# A nanobody against NADH dehydrogenase subunit 1 alpha 2

## How the starting design sits

The target is NADH dehydrogenase [ubiquinone] 1 alpha subcomplex subunit 2 from Trichogramma, possibly just one domain of it. The binder is a nanobody, numbered sequentially along its chain rather than by an antibody scheme.

Target: MAAIRLGSKIKELRILLCSQSKSSEGARNFIEENYVNLKQAHPNVPILVRECLKIEPRIYVRAEQGKESWLSIGSMSSTDIAQKLQKAASEE

Starting design: QVQLQESGGGLVQAGGSLRLSCAASGSISDDDEMTWYRQAPGKQREWVATMELGIDIDYASSVEGRFTLSRDNAKNTVYLQMNSLKPEDTAVYYCNLGGEFSDYWGQGTQVTVSS

Co-folded model of the target and the binder:
């Protein structure tokens, strides 16, 4: 997978997941595989990771003008999560 | 309250096609997502495809190019067209309607792909 590139209007990512559940396994792998590259490519975009027991994983994407959306990422592979985030966050 | 009913599952030979339906009863929001998941015996549940009500459709990489999601708003129904089926697509397929504060599931429909 090519490195994920966030659009210039993206201001913050919040990633919620469970440290133990099977449904968050892809999300844990996604963070392990992509967090450093994302921070290196976008040093001014906060990427906040929050672990909660028994939570279905989500990515909240905050854009300009206070716009916020969320992505369901449960039971998805790391690769599929990356593709979903790239699609949702790649616009200007 | 929303109830979801899946249908269209069955037995098919490898290379064949099936079309699954997920019919919703009750009101659904244009902001909700319709998602198909599947679960084979002894395996964890796997995401297959999501339609954000509107226009955005996403597929798992394992099915992209073979499966197509579509919607008939007049019938309040989402369809999953499954082509070029493989034995590894064998699973119970579940329909989910979800928003930030809502989560509705159907009972599942069995798809069996024989070699």
């Amino acid at each position: 997978m090519a490195a994920i590139r966030l659009g210039s209007k993206i201001k913050e990512l919040r990633i919620l997941l469970c440290s133990q559940s099977k449904s968050s396994e892809g999300a844990r792998n996604f963070i392990e595989e992509n967090y450093v590259n994302l921070k290196q490519a976008h040093p001014n975009v906060p990427i906040l990771v929050r672990e909660c027991l028994k939570i279905e994983p989500r990515i909240y994407v905050r854009a300009e003008q206070g716009k916020e959306s969320w992505l369901s990422i449960g039971s998805m592979s790391s690769t599929d999560i990356a593709q979903k985030l790239q699609k949702a966050a790649s616009e200007e | 309250q929303v109830q979801l009913q899946e249908s269209g599952g069955g037995l098919v030979q490898a290379g064949g096609s099936l079309r699954l339906s997920c019919a919703a009863s009750g009101s659904i929001s244009d902001d909700d997502e319709m998602t198909w998941y599947r679960q084979a015996p002894g395996k964890q549940r796997e995401w297959v495809a999501t339609m954000e009500l509107g226009i955005d459709i996403d597929y798992a990489s394992s099915v992209e190019g073979r499966f197509t999601l579509s919607r008939d708003n007049a019938k309040n129904t989402v369809y999953l067209q499954m082509n070029s089926l493989k034995p590894e697509d064998t699973a119970v397929y579940y329909c989910n309607l979800g928003g930030e504060f809502s989560d509705y599931w159907g009972q599942g429909t069995q798809v069996t792909v024989s070699s």

The binder's framework does much of the initial gripping. Its Y37, R45 and W47 gather around target S75, with W47 also lying against M76 and D80. Binder Q44 reaches target K22 and E25, and binder S61 hydrogen-bonds to target D80. In CDR2, I57 and D58 hold the target's helical K87, while E100 of CDR3 meets the target's strand residues R58 and W70.

Structures and outcomes alike are computational: prediction, not an assay, decides each comparison. Every variant is built on the incumbent, the best design so far.

## CDR1 and CDR3 along the target's strands

Binder E33 grazes target S72 and K84, and G99 grazes R58 and W70, beside E100. Is E33Y/G99T/E100P a predicted improvement or a regression from the start? An improvement, and it becomes the incumbent.

Y33 lies against target W70, L71 and S72 and hydrogen-bonds to the W70 backbone. T99 makes a backbone hydrogen bond to target R58, and P100 adds one to Y60 while keeping its predecessor's contacts. Binder D31 now bonds to target W70 and binder D58 to K84, though some framework hydrogen bonds go. Proline may stiffen CDR3 in a useful shape, but no substitution can take the credit alone.

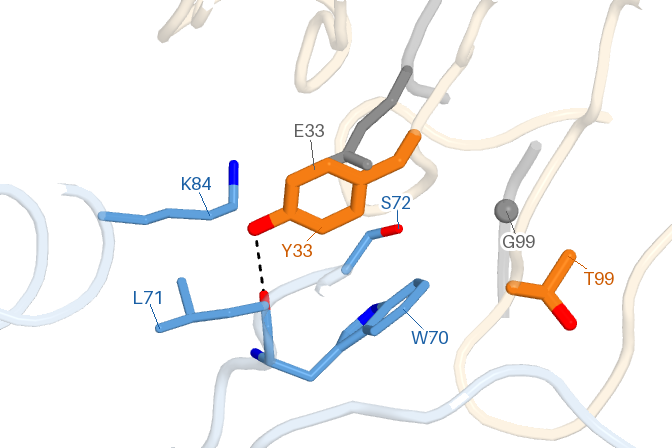
E33Y and G99T near target W70, L71, S72 and K84, with old side chains gray, new ones orange and target residues blue. These views use one predicted model apiece and draw its polar contacts as dashes; some don't hold up in repeat predictions, and the text doesn't count them.

Binder Y33 covers target W70 through S72, while D103 in CDR3 contacts target E56 and forms a salt bridge with R58. How does Y33E/D103G fare in the prediction? It fares worse than the incumbent.

E33 still rests on target W70, bonds to the S72 backbone and pairs with K84. G103, however, hardly reaches R58, and binder W105 leaves target E56. Since E33 finds good partners, the lost D103 salt bridge is the likelier cause.

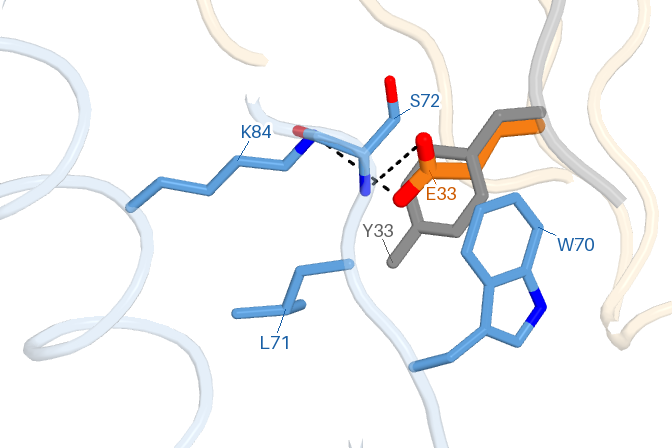
Y33E beside target W70, L71, S72 and K84.

In CDR3, G98 only brushes target R58 and W70, and F101 brushes target I55, R58 and Y60. Does G98E/F101Q strengthen the modelled hold? No, predicted binding gets far weaker.

No reliable pose emerges, so there are no new contacts to read. Light contact need not mean spare room: glycine may allow a tight fit or a backbone turn, and phenylalanine may support the loop.

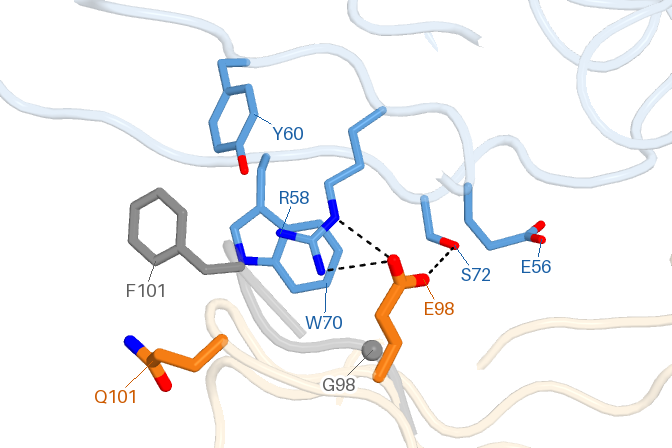
G98E and F101Q near target E56, R58, Y60, W70 and S72.

## Between the lysine helix and the strands

Binder D58 forms salt bridges with target K84 and K87, and P100 sits on W70 with backbone bonds to target R58 and Y60. Is D58E/P100F expected to bind more strongly or weakly than the incumbent? Far more weakly.

The model cannot place it with confidence. D58E keeps its charge, so suspicion falls more on exchanging a compact, rigid proline for a bulky aromatic residue.

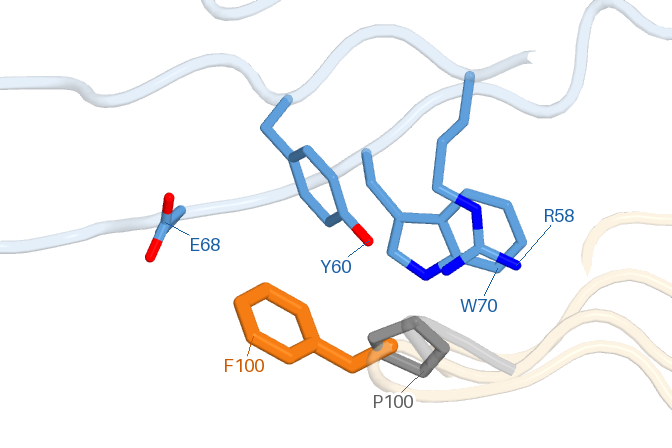
P100F near target R58, Y60, E68 and W70.

Binder Y33 still lies along target W70, L71 and S72, and D58 still pairs with the two lysines. Does Y33E/D58W help or harm predicted binding? It helps, and this variant is the new incumbent.

E33 rests on target W70, hydrogen-bonds to the side chain and backbone of S72, and forms a salt bridge with K84. W58 lies against K84 and K87, plausibly using their long hydrocarbon stems. Binder R45 and W47 regain hydrogen bonds to target S75, and binder S102 bonds to target R58. Y33E appears in both a loss and a gain, so its value probably depends on its partner. Here glutamate supplies the charge for K84 that position 58 gives up.

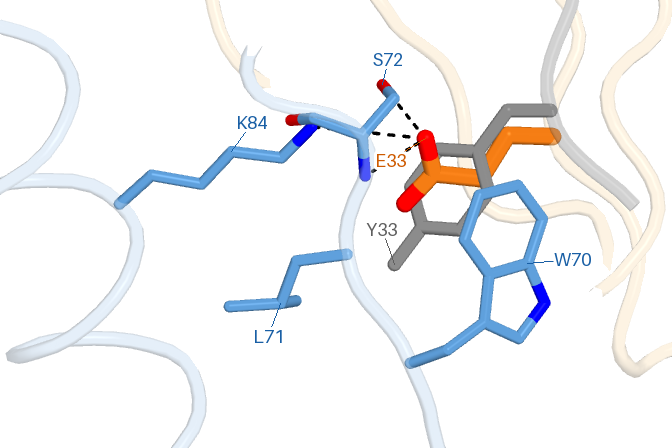
Y33E beside target W70, L71, S72 and K84.

Binder E33 now links target W70, S72 and K84, and T99 bonds through its backbone to target R58. Would E33I/T99E be expected to outcompete the incumbent? No, plausibly it would lose by a wide margin.

Its pose is uncertain. Isoleucine cannot make the side-chain bonds of E33, and a longer, charged residue at 99 may disturb CDR3. Either could be responsible.

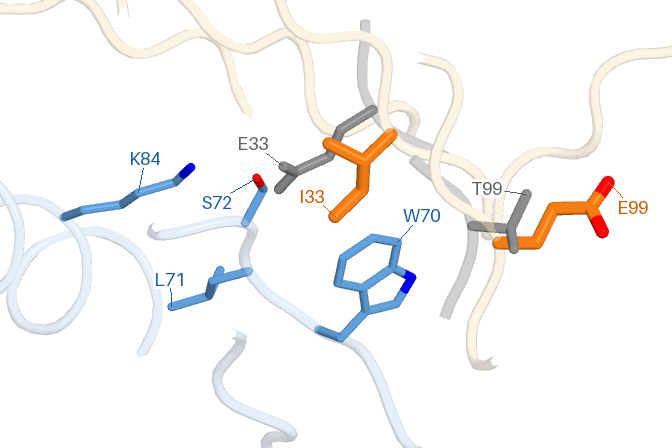
E33I and T99E, shown with target W70, L71, S72 and K84.

Binder T50, in CDR2, sits at the fringe of target S72 and K84, as G98 does at R58 and W70. Is T50E/G98D an improvement or a regression in the model? A large regression.

No trustworthy complex forms. Acids near lysine and arginine look attractive, but they may be crowded here, and burying a charge without a well-placed partner is costly.

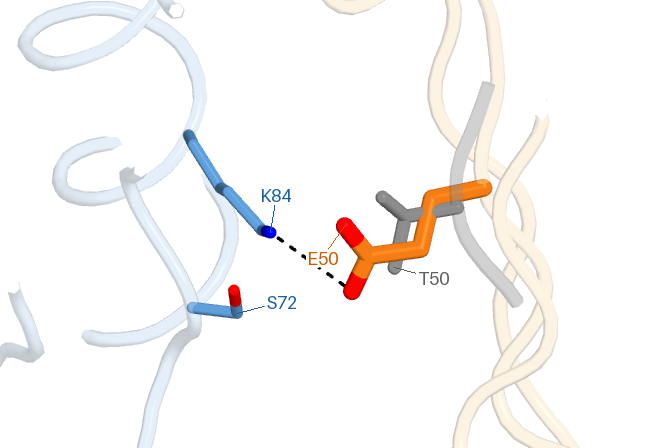
T50E near target S72 and K84.

## Around target E56 and R58

Binder D30, in CDR1, has no lasting target contact, G98 skims target R58 and W70, and D103 touches E56 and pairs with R58. How is D30R/G98E/D103N predicted to fare? Far worse than the incumbent.

The prediction settles on no convincing pose. Asparagine keeps roughly the shape of aspartate but lacks its charge, and G98 again acquires a side chain. The part played by R30 is unknown.

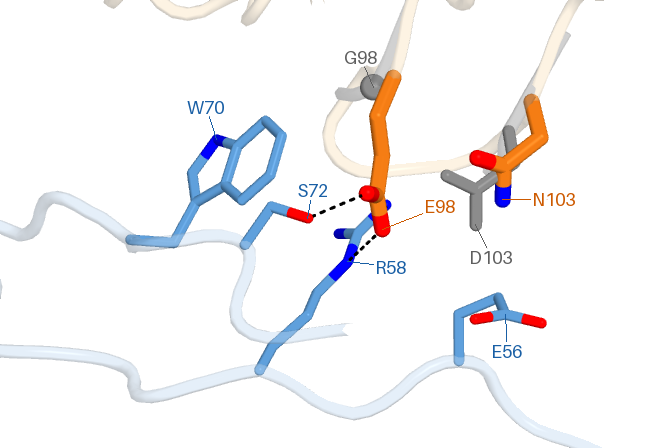
G98E and D103N near target E56, R58, W70 and S72.

Binder I57 bonds through its backbone to target K87, W58 covers K84 and K87, and D103 pairs with target R58. Does I57E/W58Y/D103Q strengthen predicted binding? No, it gets weaker.

E57 and Y58 preserve the helix contacts. Q103 still touches target E56 but makes no salt bridge, and binder W105 loses E56. This echoes the variant containing D103G and points toward position 103, although the smaller ring at 58 could contribute.

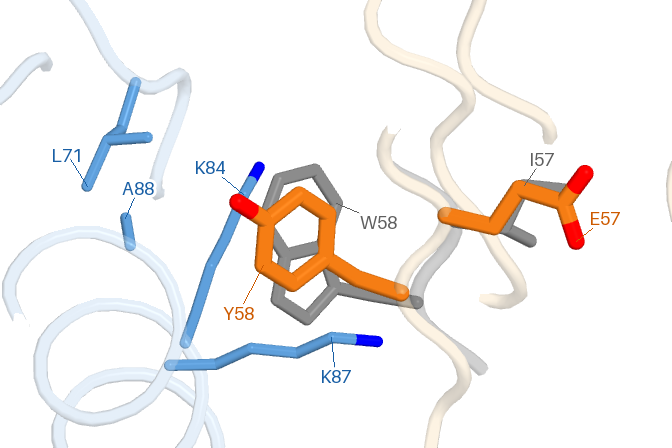
W58Y and I57E beside target L71, K84, K87 and A88.

## CDR3 against target R58, Y60 and W70

Binder P100 rests on target W70 and bonds to R58 and Y60, while S102 makes its own backbone bond to R58. Is P100G/S102N a stronger or weaker binder in the prediction? Much weaker than the incumbent.

It has no dependable pose. Backbone bonds might seem indifferent to side chains, but they require a particular loop shape, which flexible glycine may fail to hold.

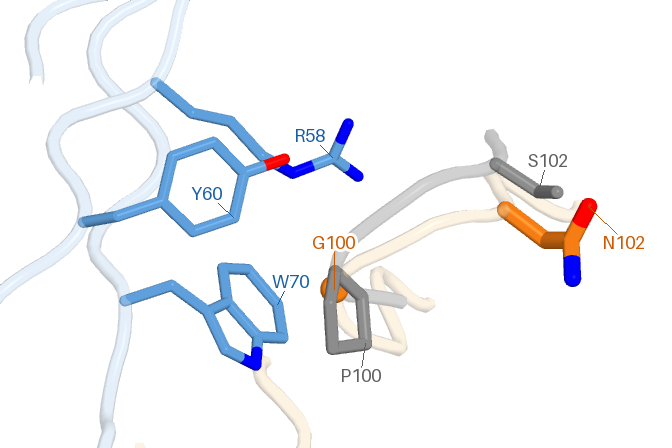
P100G and S102N near target R58, Y60 and W70.

Binder F101 lightly touches target R58 and Y60, and D103 sits against E56 while pairing with R58. Is F101S/D103E expected to help or harm? It harms predicted binding greatly.

S101 loses touch with Y60. E103 makes no salt bridge and brings its negative charge close to target E56, from which binder W105 withdraws. Side-chain length probably matters here as well as charge, though losing the phenyl ring may share the blame.

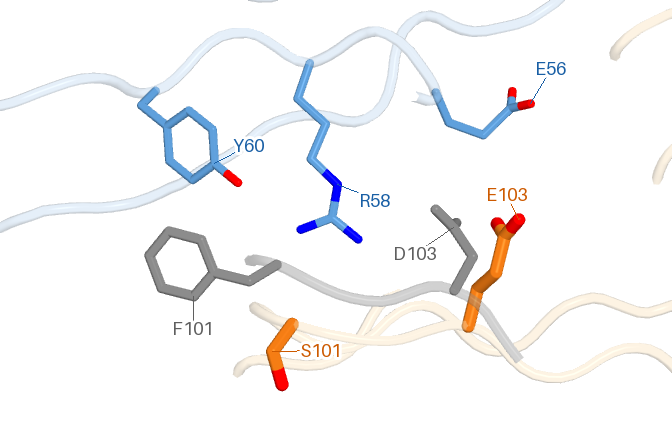
D103E and F101S beside target E56, R58 and Y60.

Binder P100 meets target R58, Y60 and W70, and D103 meets E56 and R58. Would P100Y/D103K outcompete the incumbent in the model? No, it would be expected to lose heavily.

Its placement is unresolved. Lysine might suit target E56, but it would also face the positive R58, and tyrosine removes the constraint that proline puts on the loop.

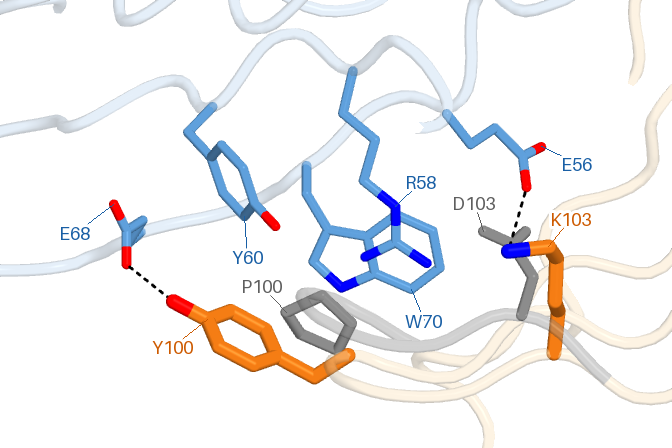
P100Y and D103K near target E56, R58, Y60, E68 and W70.

Binder D31, in CDR1, makes a backbone hydrogen bond to target W70, the residue under P100. Is D31L/P100W a predicted improvement or a regression? A large regression.

L31 and W100 keep the backbone bonds, and W100 spreads across target Y60, E68, S69 and W70. Binder I57 loses its bond to target K87, but the contacts hardly explain so large a drop. Touching more of the target does not guarantee a better prediction.

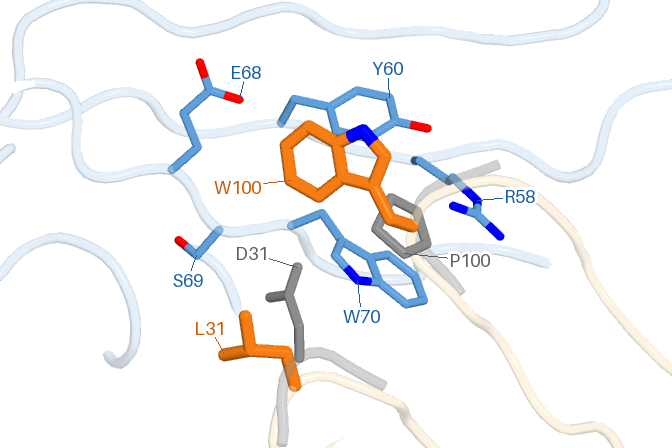
P100W and D31L beside target R58, Y60, E68, S69 and W70.

## The CDR2 edge and the CDR3 contact strip

In CDR2, binder I55 has no consistent target contact, and D56 just reaches target K87. How does I55G/D56L fare in the model? It fares better and takes over as the incumbent.

G55 remains away from the target, and L56 only skims K87 and A88. These contacts do not explain the gain. Glycine may ease the CDR2 turn, or leucine may suit the nonpolar patch by A88.

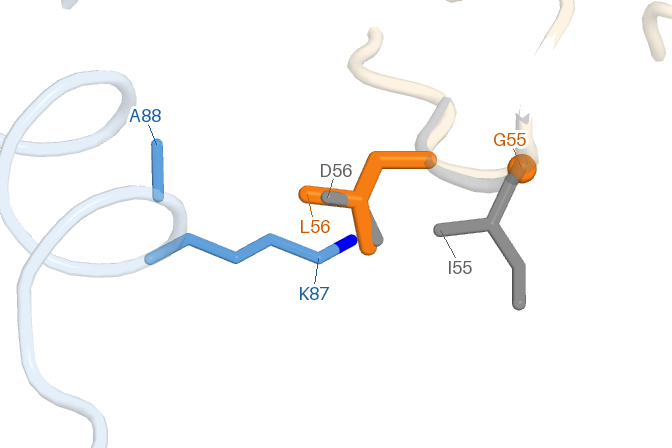
D56L and I55G near target K87 and A88.

Binder G98 brushes target R58 and W70, T99 bonds to R58, and D103 engages both E56 and R58. Does G98Q/T99R/D103I strengthen the computed interaction? No, it becomes far weaker.

No credible pose results. The variant adds bulk at 98, puts a positive charge near target R58 and removes the acid that pairs with it, any of which could hurt.

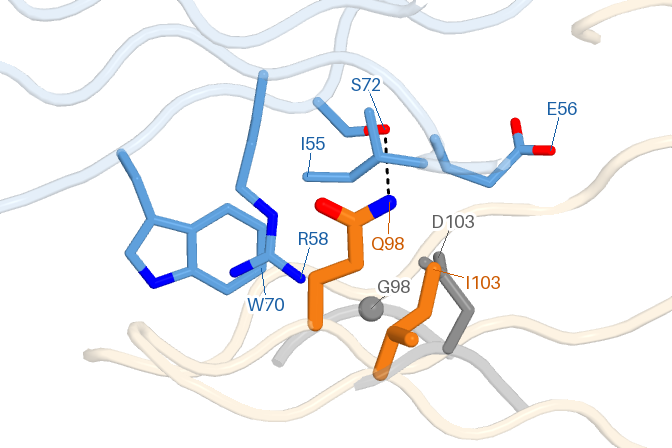
G98Q and D103I near target I55, E56, R58, W70 and S72.

The same G98 and T99, beside target R58, can also change while D103 stays. Is G98Q/T99R predicted to be stronger or weaker than the incumbent? Far weaker.

Again the pose is unreliable, so this pair is enough to spoil the prediction without D103I. Crowding and charge repulsion are both plausible reasons.

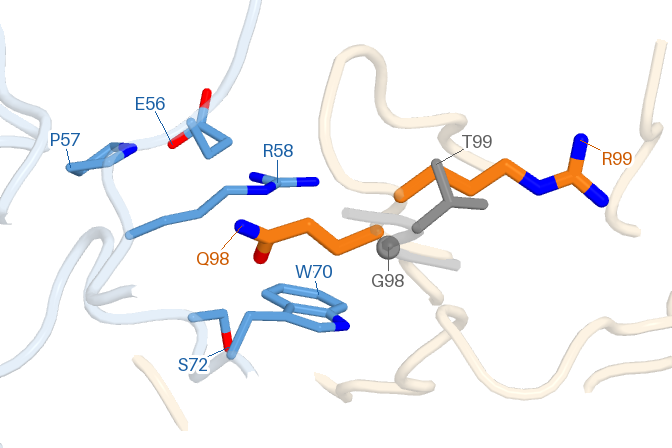
G98Q and T99R near target E56, P57, R58, W70 and S72, with the variant laid onto the earlier design's pose.

Binder L56 skims target K87 and A88, and P100 lies on W70 while bonding to R58 and Y60. Does L56K/P100V help or harm modelled binding? It does great harm.

K56 makes only glancing contact with target K87, A88 and E92. V100 keeps R58 and W70 but loses the bond to Y60. Binder F101 also slips off Y60, D103 loses its bond to the target E56 backbone, and W105 leaves E56. This spread suggests that proline positions the whole loop, though K56 may contribute to the loss.

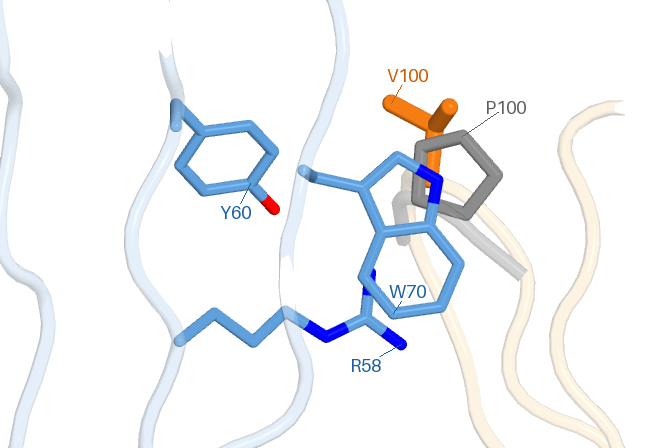
P100V beside target R58, Y60 and W70.

## The whole interface

The overall best design carries I55G/D56L/D58W/G99T/E100P, with position 33 back at its original glutamate. Its modelled interface is confident, and it is predicted to bind far better than the start.

Final design: QVQLQESGGGLVQAGGSLRLSCAASGSISDDDEMTWYRQAPGKQREWVATMELGGLIWYASSVEGRFTLSRDNAKNTVYLQMNSLKPEDTAVYYCNLGTPFSDYWGQGTQVTVSS

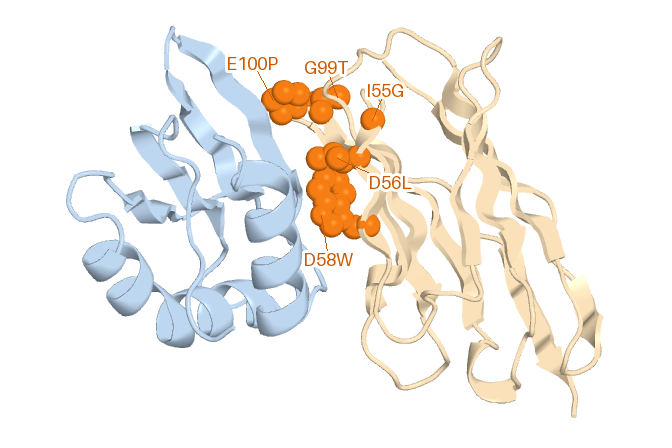
The whole final complex, with the target pale blue, the binder pale orange and side chains that differ from the start as orange spheres.

## What this target wants

Every variant combines substitutions, so these preferences are inferred from patterns.

Along target E56, R58, Y60 and W70, the predictions favor a precisely shaped CDR3. Binder T99, P100 and S102 supply backbone hydrogen bonds, F101 rests on Y60, and the short acid D103 pairs with R58. They favor glycine at 98 and proline at 100. Every variant that replaces G98, T99, P100, F101 or D103 does worse.

At target S72 and K84, the predictions favor a side chain at binder 33 that can hydrogen-bond, with glutamate working alongside a large aromatic residue at 58. That tryptophan covers target L71, K84 and K87, while binder D31 and I57 add backbone bonds to W70 and K87. Glycine at 55 and leucine at 56 are favored as a pair. Framework Y37, R45 and W47 hold the region around target S75, and R45 and W105 meet E56.

The predictions argue against filling the space at binder 98, putting long charged residues at 99, trading P100 for bulk or flexibility, and lengthening, neutralizing or reversing the acid at 103.